Client: The surface this minibinder covers runs along the target's N-terminal helix and onto neighbouring strands and loops. The target is an Hsp20/alpha crystallin family protein from Acidimicrobiia.

Target sequence: MSTSNEDVTRATAATEAEMAPQPVPINVYEASEALVVVAPLPAVTAADVQVEVHAGPPATLRFWAHVRSSGNRQYLVHEWEYGGYERQFELPDGFGGAVEATLNNGQLVVRVLRGEPVDATVTPS

Starting binder, 65 residues: GELTPKERVELAYFRIYDDFKKSQGRPDMSEKEFFEALGPEKKRKLKRFLKNSKKLVKKAEKANQ

The two are predicted to dock like this:
């Protein structure tokens, strides 16, 4: 069923989705000394990326990348934007004491060390 | 109650703007800076939305009378 109000709701929802930061998929596993988070962040440099621990409670990890300009291309298919990535999630108990990050070949690797959570922000190396 | 059609469009714009500021670590970003920072594709899409939404709101307000 479609009404004029539903048309407004549909247009606003579609636009909010198009404008949202791009969530990226992650893999997360525990190593002996750290929680390891791996994410694809294509087409950005380390300087474009911030990795944050927020002590909370609850303690969370967030990373995000600046939007990158891609010029005035007219795409035939346009399923993703360069940059503007964002992901946030709650840290398991026992992690958050420090954070390290690297970005190589479009792969962000974050190591969140064990310990009492502290607020921290790093740029990947 | 329920938001009017105009209020729904305004709220969507504000959410887009506020979420963008947060995502870029710039809570003090002005609207001018926001449009400049979006990049050309998203800027065009947002401007197109704002233009088209005026027509949709008019249609919805007329239908609700």
């Amino acid at each position: 069923m479609s009404t004029s109000n539903e048309d407004v709701t549909r247009a606003t929802a579609a636009t909010e989705a198009e404008m949202a930061p791009q969530p990226v998929p992650i893999n997360v596993y525990e190593a002996s000394e750290a929680l390891v988070v791996v994410a694809p962040l294509p087409a950005v440099t380390a300087a474009d990326v911030q990795v944050e621990v927020h002590a909370g409670p609850p303690a969370t990890l967030r990373f995000w990348a600046h939007v990158r300009s891609s010029g005035n291309r007219q795409y035939l298919v346009h399923e993703w934007e360069y940059g503007g990535y964002e992901r946030q999630f709650e840290l398991p108990d026992g992690f958050g004491g420090a954070v390290e990050a690297t970005l190589n070949n479009g792969q962000l690797v974050v190591r969140v060390l064990r310990g009492e959570p502290v607020d921290a922000t790093v740029t990947p190396s | 109650g329920e938001l009017t059609p105009k209020e729904r469009v305004e709220l969507a714009y504000f959410r887009i703007y506020d979420d963008f500021k947060k995502s870029q670590g710039r809570p003090d970003m002005s609207e001018k800076e926001f449009f400049e920072a979006l990049g050309p594709e998203k800027k065009r899409k947002l401007k197109r939305f704002l233009k088209n939404s005026k027509k949709l709101v008019k249609k919805a307000e007329k239908a609700n009378q």

Consultant: Binder helices 1 and 3 lie against that surface. However plausible they seem, all the structures and binding effects here are computed, not measured. Each step mutates the template, meaning the best design so far.

Client: What's the verdict on A12K, K22Y and N64K together?

Consultant: Unfavourable, with much weaker predicted binding. In the template, Ala12 nestles against target Thr12 and Glu16, while Lys22 and Asn64 hydrogen-bond to target Arg62 and Asn5, respectively. Lysine may crowd position 12, but without a reliable bound structure the cause stays open.

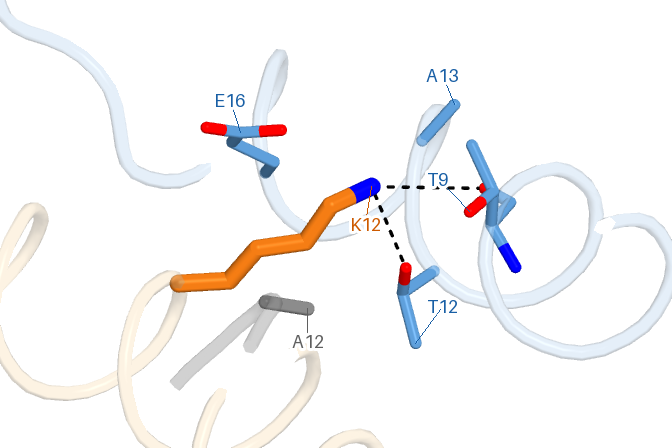
A12K, with the old side chain gray, the new one orange, and target Thr9, Thr12, Ala13 and Glu16 blue. Only one of the repeated predictions is pictured each time, with dashes for its possible hydrogen bonds; only those that persist from model to model count as bonds in the text.

Client: How does I16V with L56Y compare with the template?

Consultant: It probably underperforms. Binder Ile16 rests on target Thr15, Glu16 and Met19, and binder Leu56 only grazes the same helix. The variant's placement is uncertain, so neither mutation can be singled out.

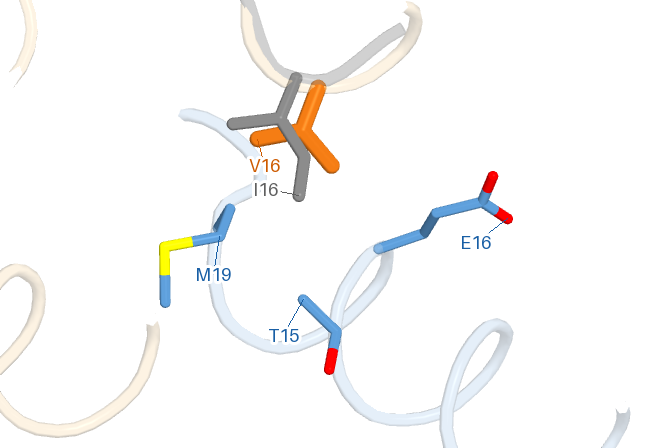
I16V beside target Thr15, Glu16 and Met19.

Client: With D19K, S23I and E41S, would the binder hold on more firmly?

Consultant: Yes, more firmly, by prediction. Lys19 reaches target Pro21, whereas aspartate has no lasting contact. Ile23 keeps serine's contact with Pro21 and adds target Trp64 and Gly84, while Ser41 largely lets go of target His78. Covering the nonpolar proline and tryptophan plausibly helps, though the credit is shared. All three mutations enter the template.

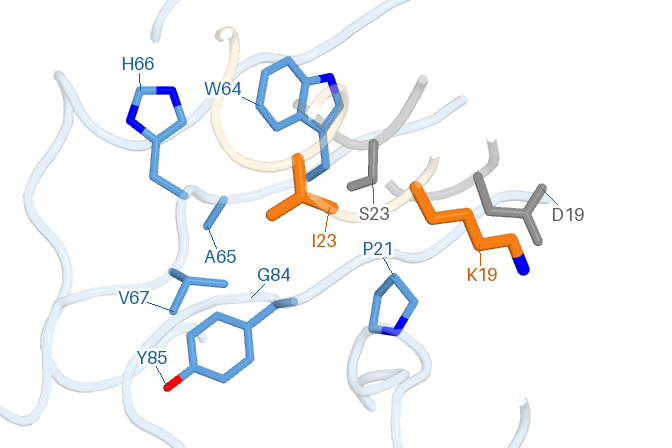
S23I and D19K near target Pro21, Trp64 and Gly84.

Client: Would I16F help or hurt the interaction?

Consultant: Hurt, and badly, the predictions say. Isoleucine fits against target Thr15, Glu16 and Met19, but phenylalanine yields no trustworthy complex. Its ring is probably too bulky for the gap between the helices.

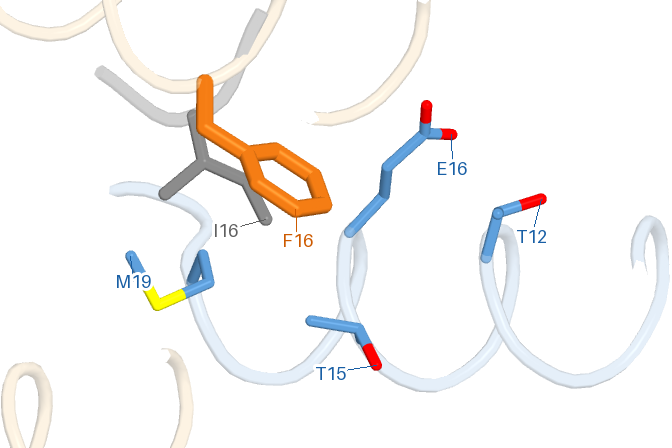
I16F beside target Thr12, Thr15, Glu16 and Met19.

Client: Assume K19Y and K45R are introduced. Is binding predicted to drop?

Consultant: Yes, it's predicted to drop steeply. The template's Lys19 touches target Pro21, and its Lys45 forms a salt bridge with target Glu18. Arginine preserves that charge, but the variant can't be placed dependably, so contacts don't explain the loss.

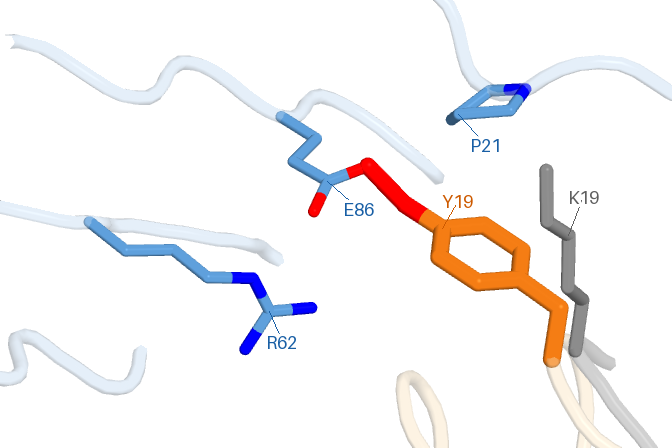
K19Y near target Pro21, Arg62 and Glu86.

Client: What's the verdict on I23R with A63V?

Consultant: Unfavourable, with weaker modelled binding. Arg23 still meets target Pro21 and Trp64 but loses Gly84, and position 63 skims target Ser4 either way. Binder Gln24 also loses target Val67, and binder Lys42 loses target Glu81. A long, charged side chain may unsettle this patch.

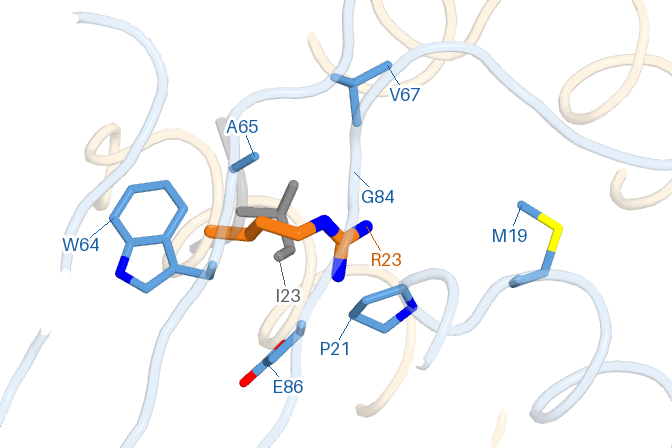
I23R among target Pro21, Trp64, Val67 and Gly84.

Client: Evaluate L46A with A63S against the template.

Consultant: It probably falls far short. Binder Leu46 leans on target Met19, whereas binder Ala63 is peripheral. I suspect lost hydrophobic packing on the methionine, but there is no dependable structure to confirm it.

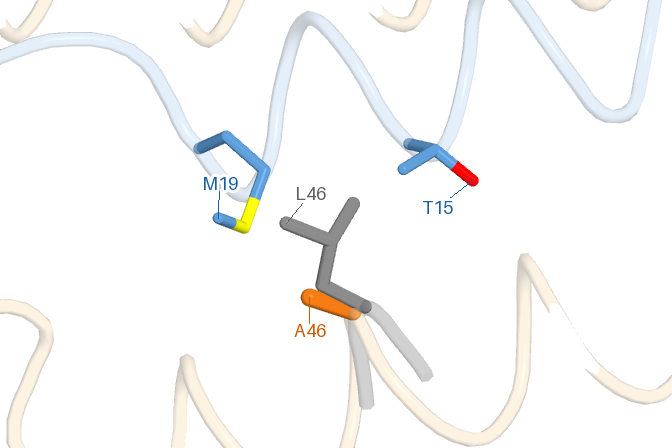
L46A beside target Thr15 and Met19.

Client: Would F14Y with I16V give a firmer hold?

Consultant: Yes, a firmer hold is predicted, and both join the template. Position 14 stays out of steady contact. Val16 keeps target Glu16 and Met19 but releases Thr15. Elsewhere, binder Arg8 gains a hydrogen bond to target Thr9 and binder Leu56 meets target Asp7, although binder Lys19 nears the similarly charged target Arg62. The smaller valine may let the helices settle, but this step doesn't isolate it.

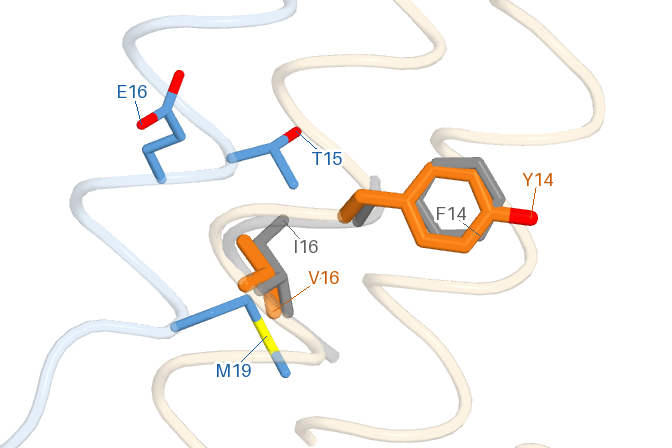
I16V and F14Y with target Thr15, Glu16 and Met19.

Client: Would V9A with L38Q help or hurt?

Consultant: It's expected to hurt severely. Binder Val9 only brushes target Val8 and Thr12, and binder Leu38 has no persistent target contact in this template. No convincing complex emerges, and those sparse contacts don't explain why.

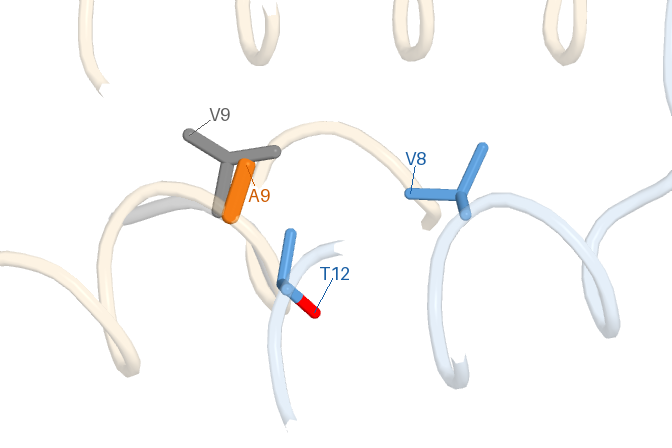
V9A near target Val8 and Thr12.

Client: Suppose F49W goes in. Is binding predicted to drop?

Consultant: Yes, a large drop is predicted. Phenylalanine lies across target Ala11, Thr12 and Thr15. Tryptophan adds a hydrogen bond to Thr15 but gives up Ala11, and binder Arg8 comes off target Val8. Shape apparently matters more here than an extra polar bond.

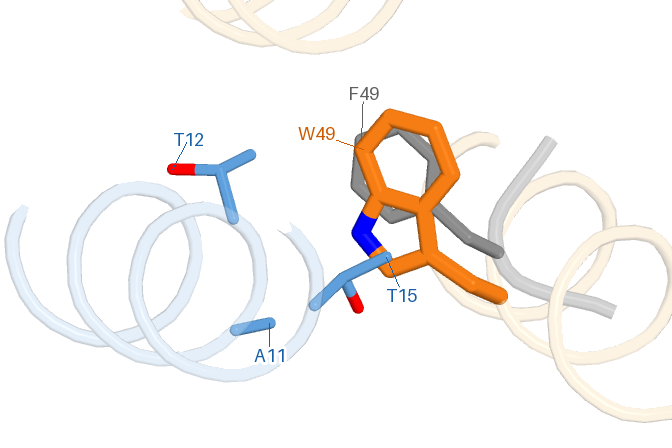
F49W against target Ala11, Thr12 and Thr15.

Client: And the verdict on A12P, R15K and F20I?

Consultant: Very unfavourable, as computed. The template's Ala12 sits against the target helix, its Arg15 pairs with target Glu16, and its Phe20 covers target Val67. Proline could distort binder helix 1, but the bound arrangement is unresolved and the mutations come together.

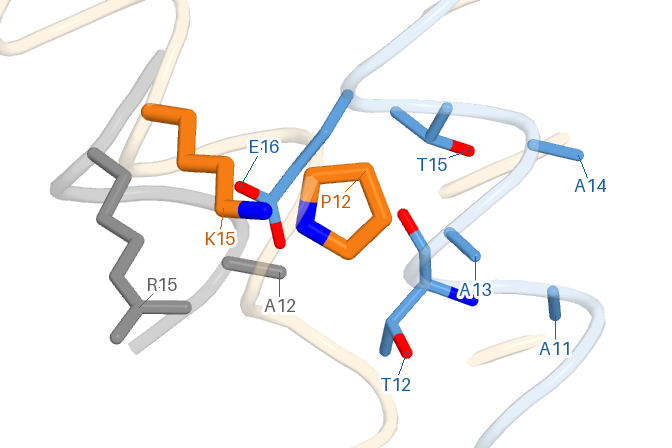
A12P and R15K, with the variant laid onto the template's pose, beside target Thr12, Thr15 and Glu16.

Client: How does G39P measure up to the template?

Consultant: It probably outperforms it, and becomes the new template. Glycine in this binder loop has no steady partner, while proline packs against target Val67 and Glu81. Binder Ser41 also gains a hydrogen bond to that glutamate. The ring supplies nonpolar surface and may stiffen the loop in a useful shape.

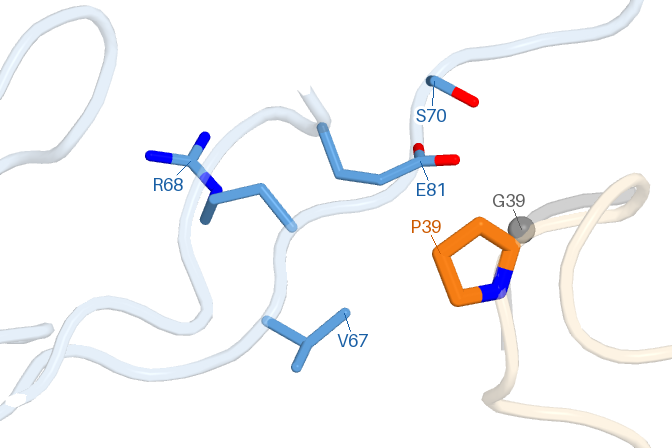
G39P near target Val67, Arg68, Ser70 and Glu81.

Client: Would R15K alone make the binder hold more firmly?

Consultant: No, about as firmly as before, in the predictions. Arginine's salt bridge with target Glu16 dwindles to a glancing contact with lysine, suggesting the bridge contributes little. The template keeps arginine.

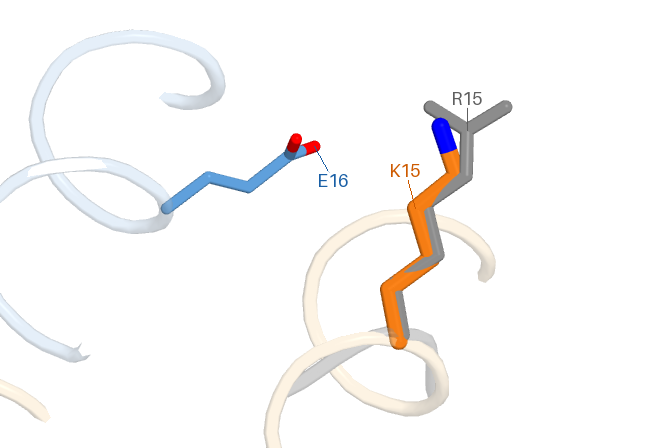
R15K beside target Glu16.

Client: Do R8F, S41H and K42R help or hurt?

Consultant: They're predicted to hurt greatly. Each replaces a residue that hydrogen-bonds to the target: Arg8 to Thr9, Ser41 to Glu81, and Lys42 to the Glu18 backbone. Different shapes may disrupt those bonds, though where this variant sits is unclear.

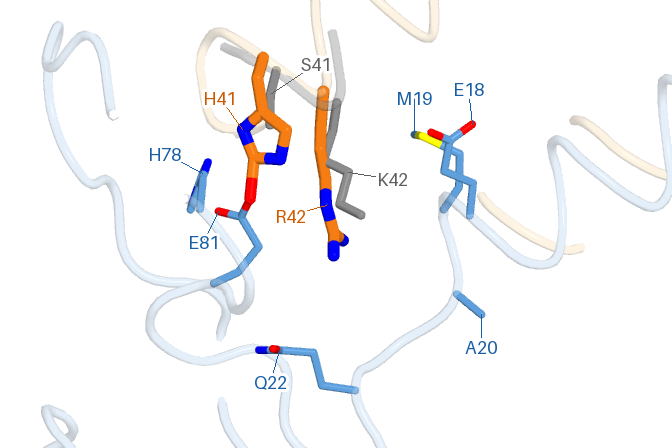
K42R and S41H near target Glu18, Met19, His78 and Glu81.

Client: Assume K19N, I23Y and L38F. Does predicted binding fall?

Consultant: Yes, it's predicted to fall sharply. Asn19 loses lysine's contact with target Pro21 and the salt bridge it now makes with target Glu86. Tyr23 hydrogen-bonds to Glu86 but leaves target Trp64 and His66. Phe38 touches target Met19 as leucine does, yet binder Leu46 slips off it. The new bond seemingly can't repay these losses.

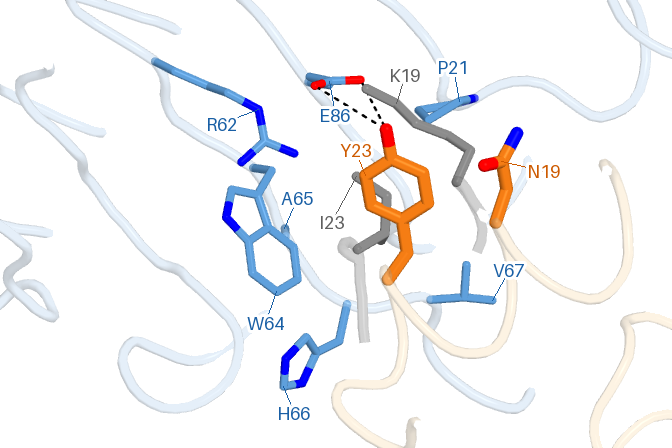
I23Y and K19N among target Pro21, Trp64, His66 and Glu86.

Client: What's the verdict on R8S with K19G?

Consultant: Unfavourable, with weaker binding expected. Ser8 loses the hydrogen bond to target Thr9 and scarcely reaches target Val8, while Gly19 abandons target Pro21 and Glu86. Binder Ile23 and Leu46 lose some packing too. Both replacements look too short for these sites.

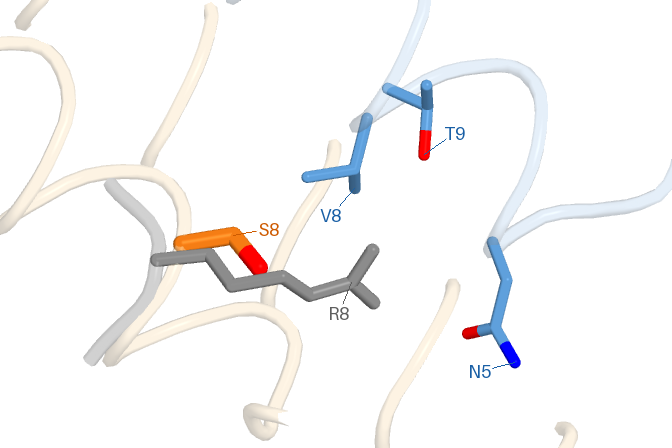
R8S near target Asn5, Val8 and Thr9.

Client: Evaluate P5D against the template.

Consultant: It probably does worse. Proline lightly touches target Asn5 and Val8. Aspartate presses against Val8 and hydrogen-bonds to target Ser4, but binder Ala60 loses that serine. The trade may be a poor one, though contacts alone don't settle it.

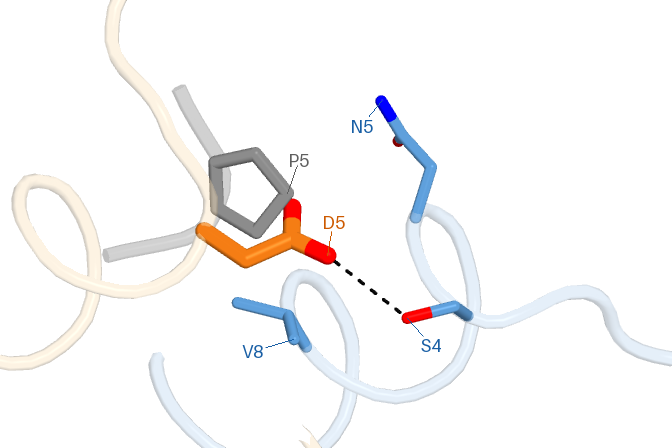
P5D beside target Ser4, Asn5 and Val8.

Client: With V9S and I23V, would the grip be firmer?

Consultant: No, the modelled grip is far weaker. Binder Val9 is marginal to the interface, while binder Ile23 spans target Pro21, Trp64, His66 and Glu86. Valine may underfill that patch, or serine may destabilize the binder helix. Without a credible complex, I can't tell.

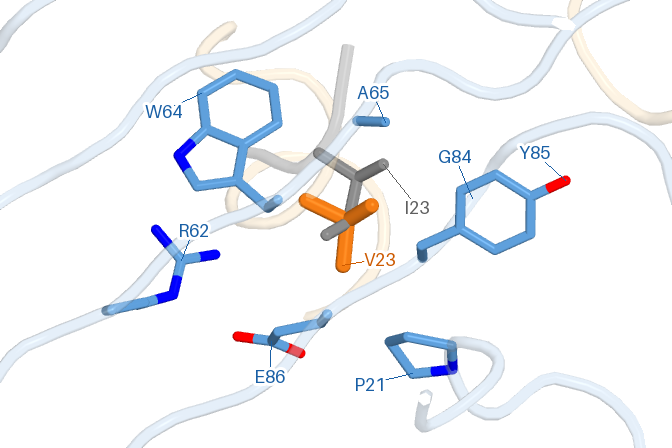
I23V among target Pro21, Trp64 and Glu86.

Client: Which design comes out best overall?

Consultant: The one carrying F14Y, I16V, D19K, S23I, G39P and E41S. It is predicted to bind far better than the start, with a confidently modelled interface.

Final sequence: GELTPKERVELAYYRVYDKFKKIQGRPDMSEKEFFEALPPSKKRKLKRFLKNSKKLVKKAEKANQ

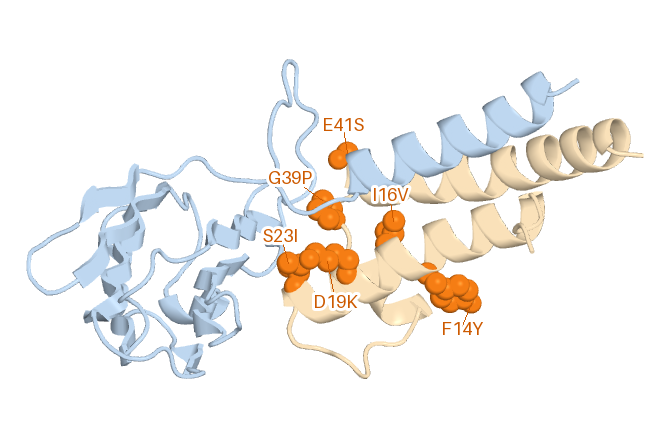
The final complex, with the target pale blue, the binder pale orange and side chains that differ from the start as orange spheres.

Client: So what does this target want from a binder?

Consultant: Along the target helix, the predictions favour compact binder residues, Ala12 and Val16, with Phe49 lying across target Ala11, Thr12 and Thr15. Binder Leu46 covers target Met19, and binder Arg8 reaches target Thr9. Over the strands and loops, they favour a branched, hydrophobic Ile23 on target Pro21 and Trp64, a positive Lys19 near target Glu86, and Pro39 against target Val67 and Glu81, with binder Ser41 and Lys42 adding hydrogen bonds.

Single mutations argue against phenylalanine at binder position 16, tryptophan at 49 and aspartate at 5, while 15 tolerates lysine. Combined steps caution, less directly, against lysine or proline at 12, replacing Ile23, or shortening the side chains at 8, 9, 19 and 46. Overall, the predictions favour keeping well-fitted packing over trading it for a new hydrogen bond.